Student: The target is the nicotinamide-nucleotide amidohydrolase PncC from Planctopirus, possibly only one domain of it. Its sequence: MPTPLEQAAARLAGKLADSKQRLILAESCTAGLVSATLAQTPGISTWLCGSAVVYQEQTKTTWLGVSPSTLAQYTAISREVAQEMATGVLQLTPQADIAAAITGHLGPHAPIPQDGEVHAAIVFRDTTHLLKSTYWHLPSQVPAENSETLRVWRQHEVARLFLEFVTEQILGPSQNLQ
The starting design is a minibinder of 64 residues: EPRWTIEFDPADERERRRLTRLILRARDGEREDRLVAEWRRLMARVAAENQREYRRRARARRAA

Backbone model:
């Protein structure tokens, strides 16, 4: 049976194909897990442009143009850095219609307000002035009956949430599901 | 389901950021503990408000 993460990836892959939109990713804490899971869908190469895994702060700057002053002022775990990652990777990927970015701290050895804090952003090429973002605070303990470490569980859970966030933005509030 | 998602109004987002900065800069464990307690209360209140709003929206969707 497909995992919840795999199901979320399949839904997004289908939505990209249905809407004929091409997605570029910028991943930090998920470290490529989002793109790898999307790649399990046959035919995804038409719609998934790629993923830039920008794990360290310096890589966010040198690869995607994230401002050093933004990093200094807000830390890498922030709405502002997620937004700059998304806009940067979109600018670098002319064929992409959508860019989405994720950055956060999976812990467990982060300062308490950052431990499990994850930010995501999405931007559409035709409305780049309308950046959208979200925030998750992941739990401090793995759910009962789960054998994964907290960090592994958090990575999979937030990858799932991120896939769902991107899918929801393509659907928008005016979609027929309302 | 909006699992782990927290939506902040602007005032609450400012307060979360203020508390985070103070916690990261704290050099005294007792002060840090007090600030963390404030941060936890804020997060719990906002999460509870988010859950109430989610349930309200879900009821409205079923009625529509």
């Amino acid at each position: 049976m497909p995992t919840p993460l795999e199901q979320a990836a399949a839904r997004l892959a289908g939505k990209l194909a249905d809407s004929k939109q091409r997605l570029i990713l910028a991943e930090s804490c998920t470290a490529g897990l989002v793109s790898a899971t999307l790649a399990q869908t046959p035919g995804i190469s038409t719609w998934l442009c790629g993923s830039a895994v920008v794990y360290q702060e310096q890589t966010k700057t040198t690869w995607l143009g994230v401002s050093p002053s933004t990093l200094a002022q807000y830390t890498a775990i922030s709405r502002e850095v997620a937004q700059e990652m998304a806009t940067g990777v979109l600018q670098l990927t002319p064929q992409a219609d959508i860019a989405a970015a994720i950055t956060g701290h999976l812990g467990p050895h982060a300062p308490i307000p950052q431990d499990g804090e994850v930010h995501a952003a999405i931007v559409f090429r035709d409305t780049t002035h309308l950046l959208k973002s979200t925030y998750w605070h992941l739990p401090s303990q793995v759910p009962a009956e789960n054998s994964e470490t907290l960090r592994v569980w958090r990575q999979h859970e937030v990858a799932r949430l991120f896939l769902e966030f991107v899918t929801e933005q393509i659907l928008g509030p005016s979609q027929n599901l309302q | 389901e909006p699992r782990w998602t927290i939506e902040f109004d602007p005032a609450d987002e400012r307060e979360r950021r203020r508390l985070t900065r103070l916690i990261l800069r704290a050099r005294d464990g007792e002060r840090e503990d007090r600030l963390v307690a404030e941060w936890r209360r804020l997060m719990a209140r906002v999460a509870a408000e988010n859950q109430r709003e989610y349930r309200r929206r879900a009821r409205a969707r079923r009625a529509a």
How does it sit on the target?

Tutor: Keep in mind that every structure and binding outcome here is a computed estimate, not a measurement. In the model, an N-terminal loop and two helices of the binder share the work. In the loop, Trp4 packs into a pocket lined by the target's Trp136, Leu138, Pro139, Trp153, Glu157 and Leu161, while Ile6 and Phe8 lie on Tyr135. The backbones of Trp4 and Ile6 bond to those of His137 and Tyr135. On helix 1, Glu13, Arg16 and Arg17 pair with the target's Arg79, Glu117 and Glu80, and Thr20, Ile23 and Leu24 meet its proline-rich loop, residues 111 to 114. On helix 2, Val36, Trp39 and Met43 cover Ile112, Pro113, Tyr135 and His137.

Student: Does the R3Q/E13Q/R16E variant outperform the starting design at binding?

Tutor: No, it is predicted to underperform by a wide margin, so the starting design remains the best so far. Originally, loop residue Arg3 sits near the target's Arg160, an unfavorable like charge, while Glu13 and Arg16 form salt bridges with Arg79 and Glu117. With the changes, the model no longer settles on a way to dock. A likely factor is charge: Gln13 cannot form a salt bridge, and Glu16 would face another acid. The three changes can't be separated.

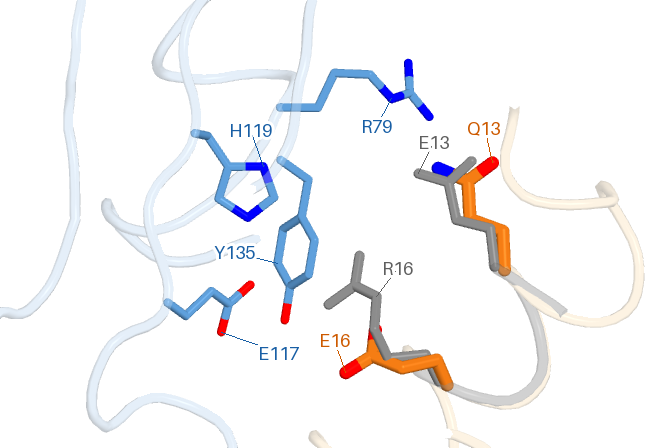
Close-up of R16E and E13Q laid onto the earlier design's pose, with old side chains gray, new ones orange, and the target's Arg79, Glu117, His119 and Tyr135 blue. Here and below, any dashes link polar atoms that lie close in one sampled model; the text follows the consensus of the predictions, so the two can differ.

Student: Sorry for my English, but I want to ask: after R3E/R17E, is the binding to the target going down?

Tutor: Yes, it is expected to go down, and by a lot; the starting design stays in place. Arg17, on helix 1, packs on the target's Tyr74 and pairs with Glu80, despite having Arg79 close by. No reliable docked position survives the two changes. R3E should ease the clash of charge with Arg160, so the loss may come from Glu17 meeting Glu80, acid against acid, though this variant doesn't prove it.

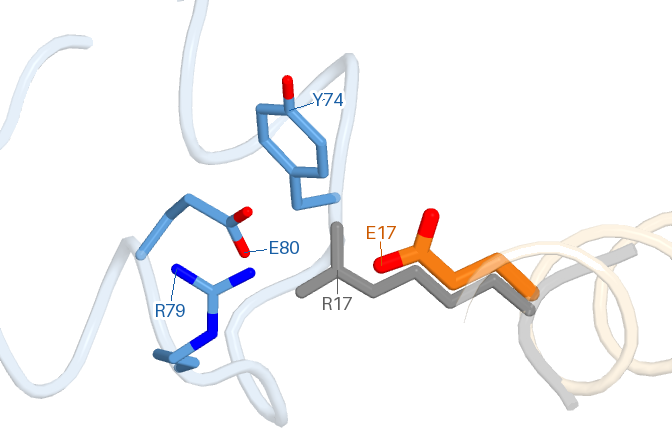
Close-up of R17E laid onto the earlier design's pose, with the target's Tyr74, Arg79 and Glu80.

Student: After E13F/I23K/L24F, how well does this binder bind?

Tutor: Probably far less well than before, so nothing is carried forward. All three residues are on helix 1. Glu13 holds the target's Arg79, Ile23 packs on Pro113, and Leu24 packs on Pro111 and Gln114. The variant has no dependable pose to compare. Phe13 gives up a charge pairing and Lys23 puts a charge where a greasy side chain met proline, which plausibly hurts, but the share of each change is unknown.

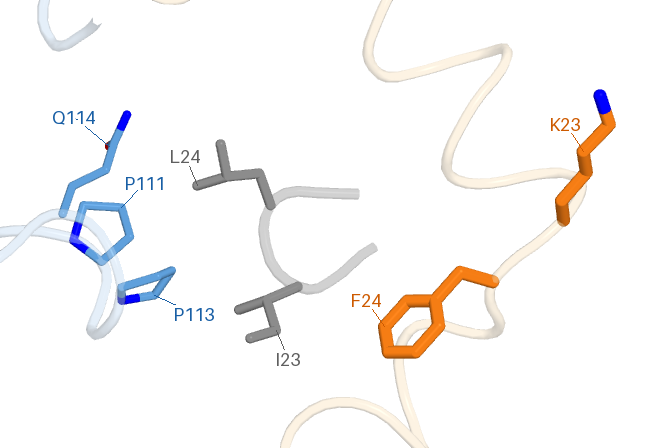
Close-up of L24F and I23K laid onto the earlier design's pose, with the target's Pro111, Pro113 and Gln114.

Student: Is the W4M/R16E variant predicted to bind the target more strongly?

Tutor: No, it appears to bind much more weakly, and the starting design is kept. Trp4 fills the loop's pocket and also hydrogen-bonds to the target's Glu157; Arg16 pairs with Glu117. The model finds no convincing placement for the variant. Met4 is still apolar but smaller, whereas Glu16 again sets like charge against Glu117. Either change could be responsible.

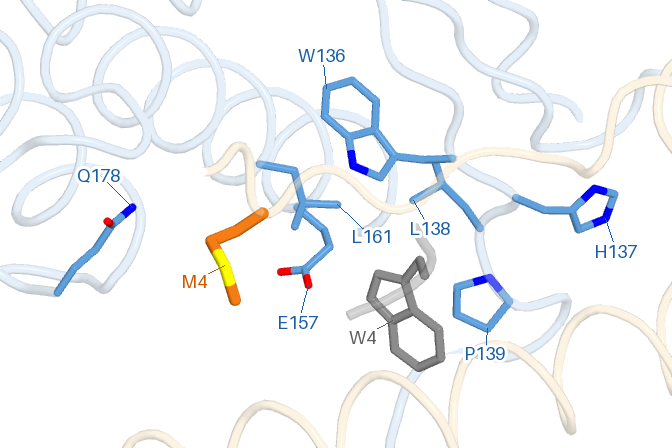
Close-up of W4M laid onto the earlier design's pose, with the target's Trp136, His137, Leu138, Pro139, Glu157, Leu161 and Gln178.

Student: Is L24Y/R40T an upgrade over the best design so far for binding?

Tutor: No, it's predicted to be a large downgrade, and it is dropped. Leu24 packs on the target's Pro111 and Gln114, while Arg40, on helix 2, only grazes Ile112. Again the docking is lost. Since Arg40 contributes so little, the bulkier, more polar Tyr24 is the likelier problem, but that is an inference from a paired change.

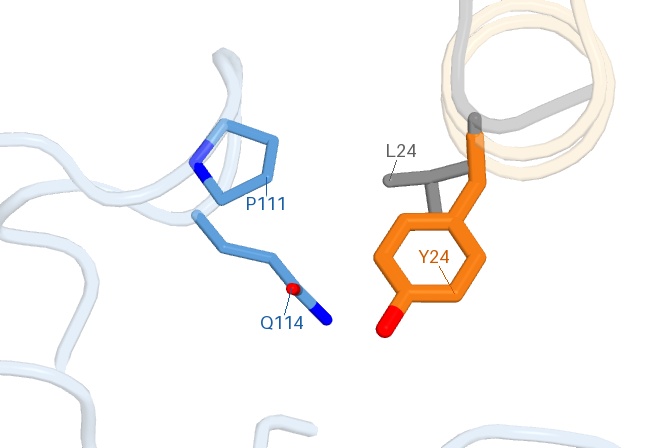
Close-up of L24Y, with the target's Pro111 and Gln114.

Student: Does the R17A/R40Y variant outperform the best design so far?

Tutor: No, it is predicted to underperform, though it still docks. Ala17 has no lasting contact, so the packing on the target's Tyr74 and the salt bridge with Glu80 both go. Tyr40 does gain packing on Ile112, but the whole pose shifts, and Trp4 loses Glu157 while Val36 loses Ile112. Alanine's lack of charge and reach probably costs more than Tyr40 returns. The starting design holds.

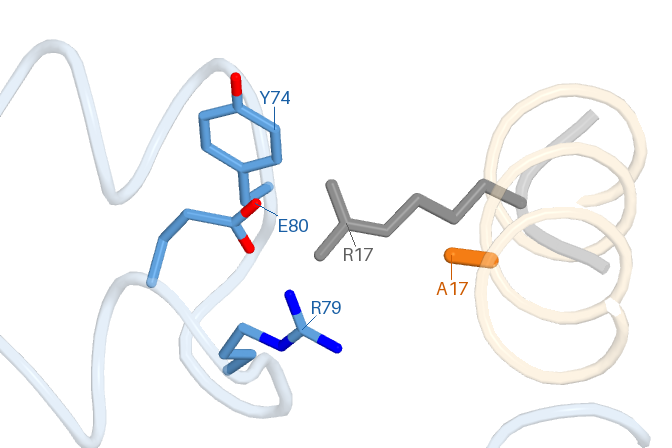
Close-up of R17A, with the target's Tyr74, Arg79 and Glu80.

Student: After W4S/W39N/M43N, is the binding going down?

Tutor: Yes, it is predicted to go down sharply, and the starting design remains the reference. Trp4 fills its pocket, Trp39 packs on the target's Ile112, Pro113 and His137, and Met43 packs on Tyr135 and His137. No trustworthy pose is left. Three large apolar side chains become small polar ones at once, which would be expected to strip away much of the greasy contact, though not which loss matters most.

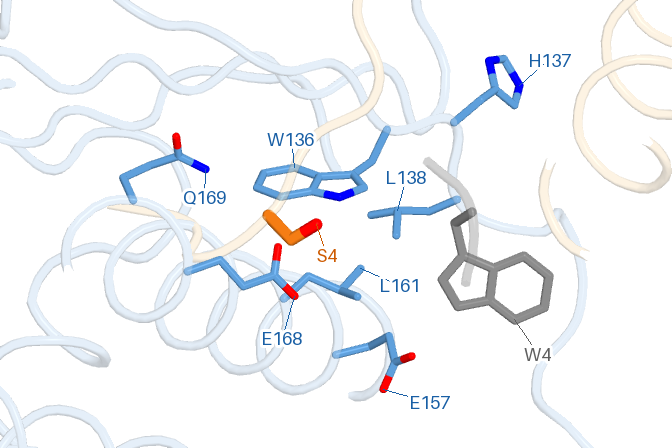
Close-up of W4S laid onto the earlier design's pose, with the target's Trp136, His137, Leu138, Glu157, Leu161, Glu168 and Gln169.

Student: After V36N/R55E, how well does this binder bind?

Tutor: Probably better than before, so both changes are carried forward. On helix 2, Asn36 still packs on the target's Ile112, as Val36 did, and the unchanged Arg40 now packs there too. Residue 55 has no steady contact either way. The extra packing by Arg40 may help, but the contacts don't show which change brings it.

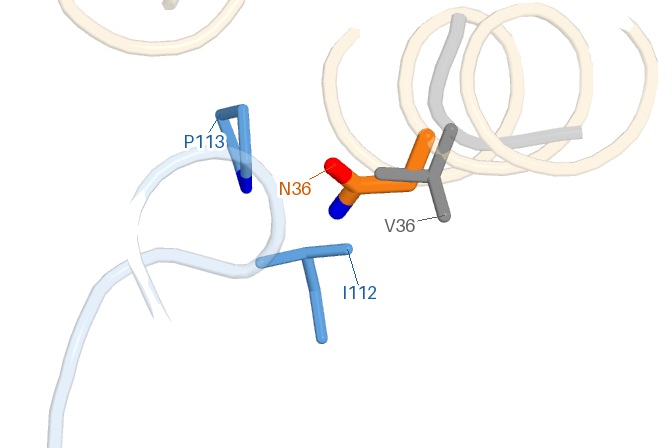
Close-up of V36N, with the target's Ile112 and Pro113.

Student: Is the W4M/A47Q variant predicted to bind more strongly? Met4 has already appeared beside R16E.

Tutor: Yes, it appears to bind more strongly, and it becomes the best design so far. Met4 keeps the backbone bond to the target's His137 and packs on Pro139 and Leu161, but loses Trp4's other packing and its bond to Glu157. Gln47, on helix 2, just grazes His137, where Ala47 had no steady contact. The contact list therefore doesn't explain the gain. It does suggest that Met4 is tolerated, which makes Glu16 the stronger suspect in the earlier pair.

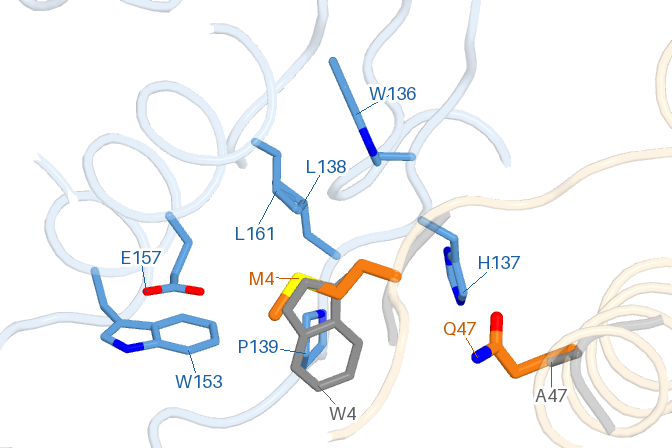
Close-up of W4M and A47Q, with the target's Trp136, His137, Leu138, Pro139, Trp153, Glu157 and Leu161.

Student: Is R16Q/E32R/R40E an upgrade over the best design so far?

Tutor: Yes, it's a predicted upgrade, and all three changes are kept. By this point Arg16 merely grazes the target's His119 and Tyr135, its salt bridge with Glu117 no longer listed, and Gln16 lightly touches Tyr135. Residue 32 has no steady contact before or after, and Glu40 packs on Ile112 just as Arg40 did. With so little altered at the interface, the contacts leave the improvement unexplained.

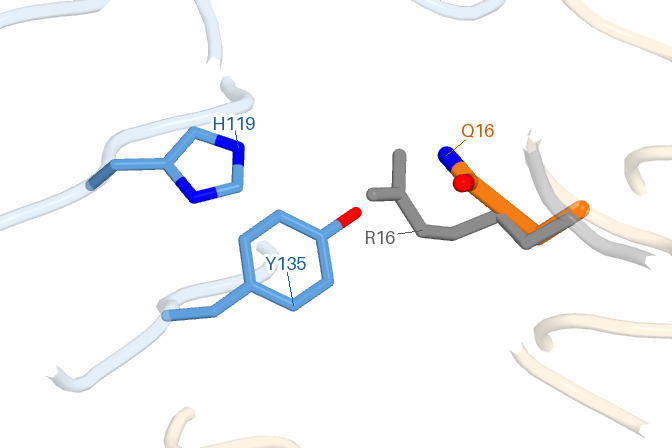
Close-up of R16Q, with the target's His119 and Tyr135.

Student: Does the M4L/N36V/R61A variant outperform the best design so far?

Tutor: No, it is predicted to underperform, so Met4, Asn36 and Arg61 stay. Leu4 keeps the backbone bond to the target's His137 but trades packing on Trp153 for Glu157. Val36 still packs on Ile112, and residue 61 touches nothing steadily. Elsewhere, Arg17 loses Tyr74, Leu24 swaps Pro111 for Pro113, and Glu40 loses Ile112. Arg32 and Gln47 gain contacts with Ile112 and His137, apparently too little to compensate.

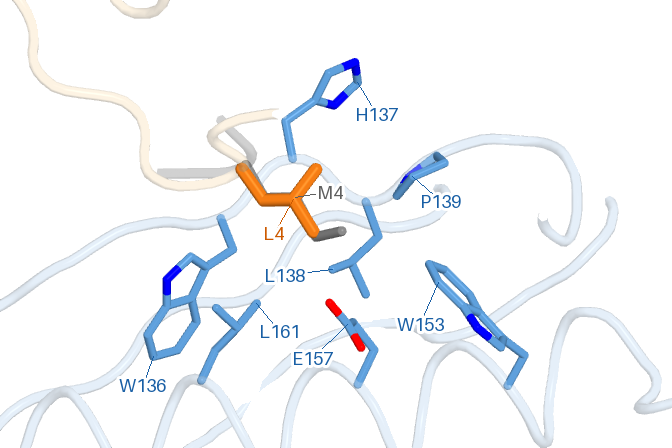
Close-up of M4L, with the target's Trp136, His137, Leu138, Pro139, Trp153, Glu157 and Leu161.

Student: After A26S/R61A, is the binding going down?

Tutor: No, it is predicted to stay about level, and the best design so far is unchanged. Ser26 lies in the loop between the helices and Ala61 near the end of helix 2; neither position has a steady target contact before or after. That fits the flat result. It also hints that R61A was not what hurt the previous variant, leaving M4L and N36V as likelier causes.

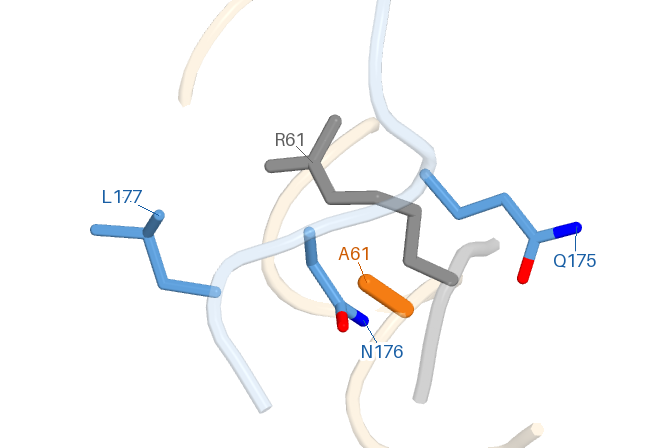
Close-up of R61A, with the target's Gln175, Asn176 and Leu177.

Student: After I6Y/W39F/M43Q, how well does this binder bind?

Tutor: Probably far less well than before, so none of it is kept. Ile6 packs on the target's Tyr135 and His137, Trp39 on Ile112, Pro113, Glu117 and His137, and Met43 on Tyr135 and His137. The variant yields no pose worth reading. All three positions meet around His137, so changing their size and polarity together may spoil a shared apolar patch; no single culprit can be named.

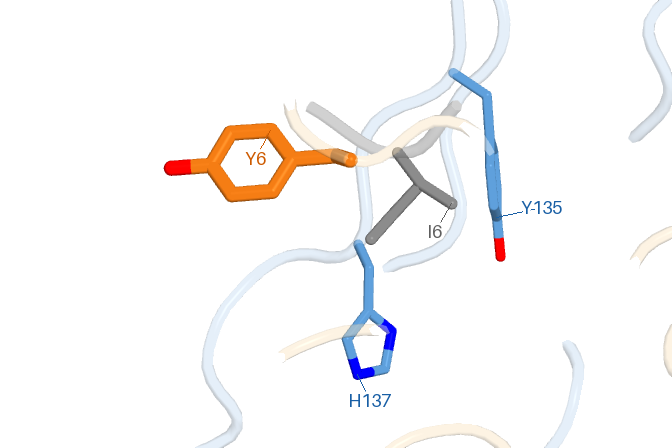
Close-up of I6Y laid onto the earlier design's pose, with the target's Tyr135 and His137.

Student: Is the F8L/A58V variant predicted to bind more strongly?

Tutor: No, it appears comparable, and the best design so far stands. Leu8, in the loop, still packs on the target's Tyr135, so an apolar side chain seems to suffice without an aromatic ring. Residue 58 has no steady contact in either version. Gln16 gains a hydrogen bond to Tyr135 and Gln47 packs on His137, while Met43 loses His137.

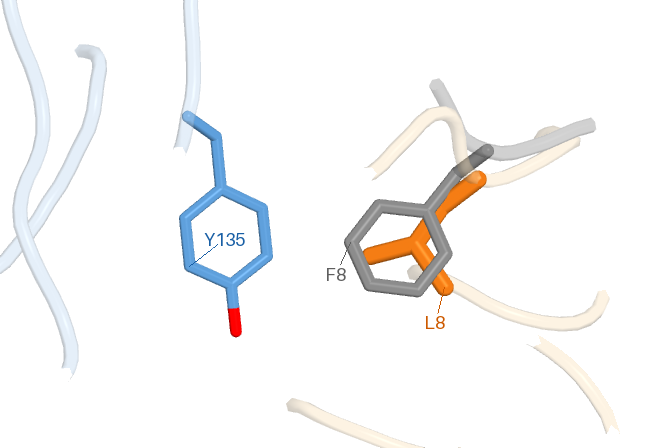
Close-up of F8L, with the target's Tyr135.

Student: Is T20M/R57N an upgrade for binding?

Tutor: No, it's a predicted downgrade, and it isn't adopted. Met20 still packs on the target's Pro113, as Thr20 does, and residue 57 has no steady contact. What disappears is Trp39's packing on Glu117 and His137. The longer Met20 may crowd its surroundings, but the contacts can't confirm that.

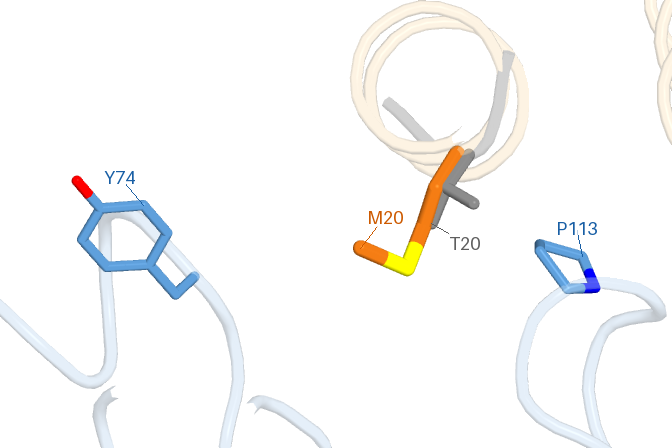
Close-up of T20M, with the target's Tyr74 and Pro113.

Student: So which design is best overall?

Tutor: The one reached with R16Q/E32R/R40E, which also carries V36N/R55E and W4M/A47Q. It is predicted to bind far better than the starting design. Its sequence: EPRMTIEFDPADEREQRRLTRLILRARDGERRDRLNAEWERLMARVQAENQREYERRARARRAA

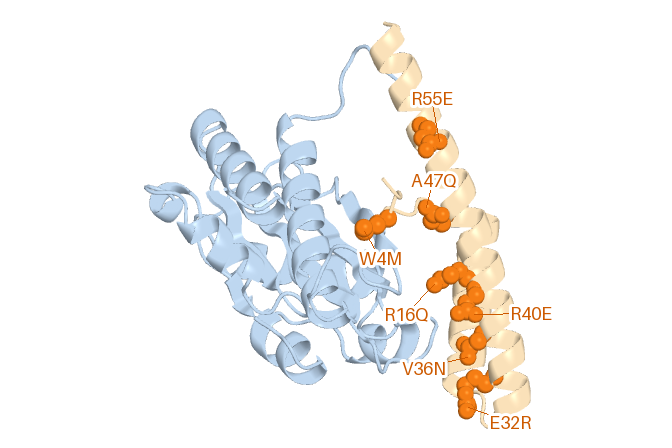
The whole final complex, with the target pale blue, the binder pale orange, and the side chains that differ from the start as orange spheres.

Student: What does this target want from a binder?

Tutor: The predictions favor an apolar loop against the target's Tyr135 to Leu161 region. Position 4 does best with Met; Trp also docks, Leu appears in a weaker variant, and Ser in a failed one. Ile6 is worth keeping, and position 8 accepts Phe or Leu.

On helix 1, they favor Glu13 facing Arg79 and Arg17 facing Glu80; every variant that changes either does worse, though always alongside other changes. Position 16 accepts Gln, while Glu, near the acidic Glu117, appears only in failures. Against the proline-rich loop, Thr20, Ile23 and Leu24 look like the safe choices, and aromatic residues at 24 are best avoided.

On helix 2, keep Trp39 and Met43 as broad apolar cover. Position 36 can be Asn, and 40 can be Arg or Glu, since both pack on Ile112. Avoid swapping several of the large apolar contacts for polar residues at once. Positions without steady contacts, such as 26, 58 and 61, seem freer to vary. Because nearly every change came with others, treat these as leanings to test one at a time.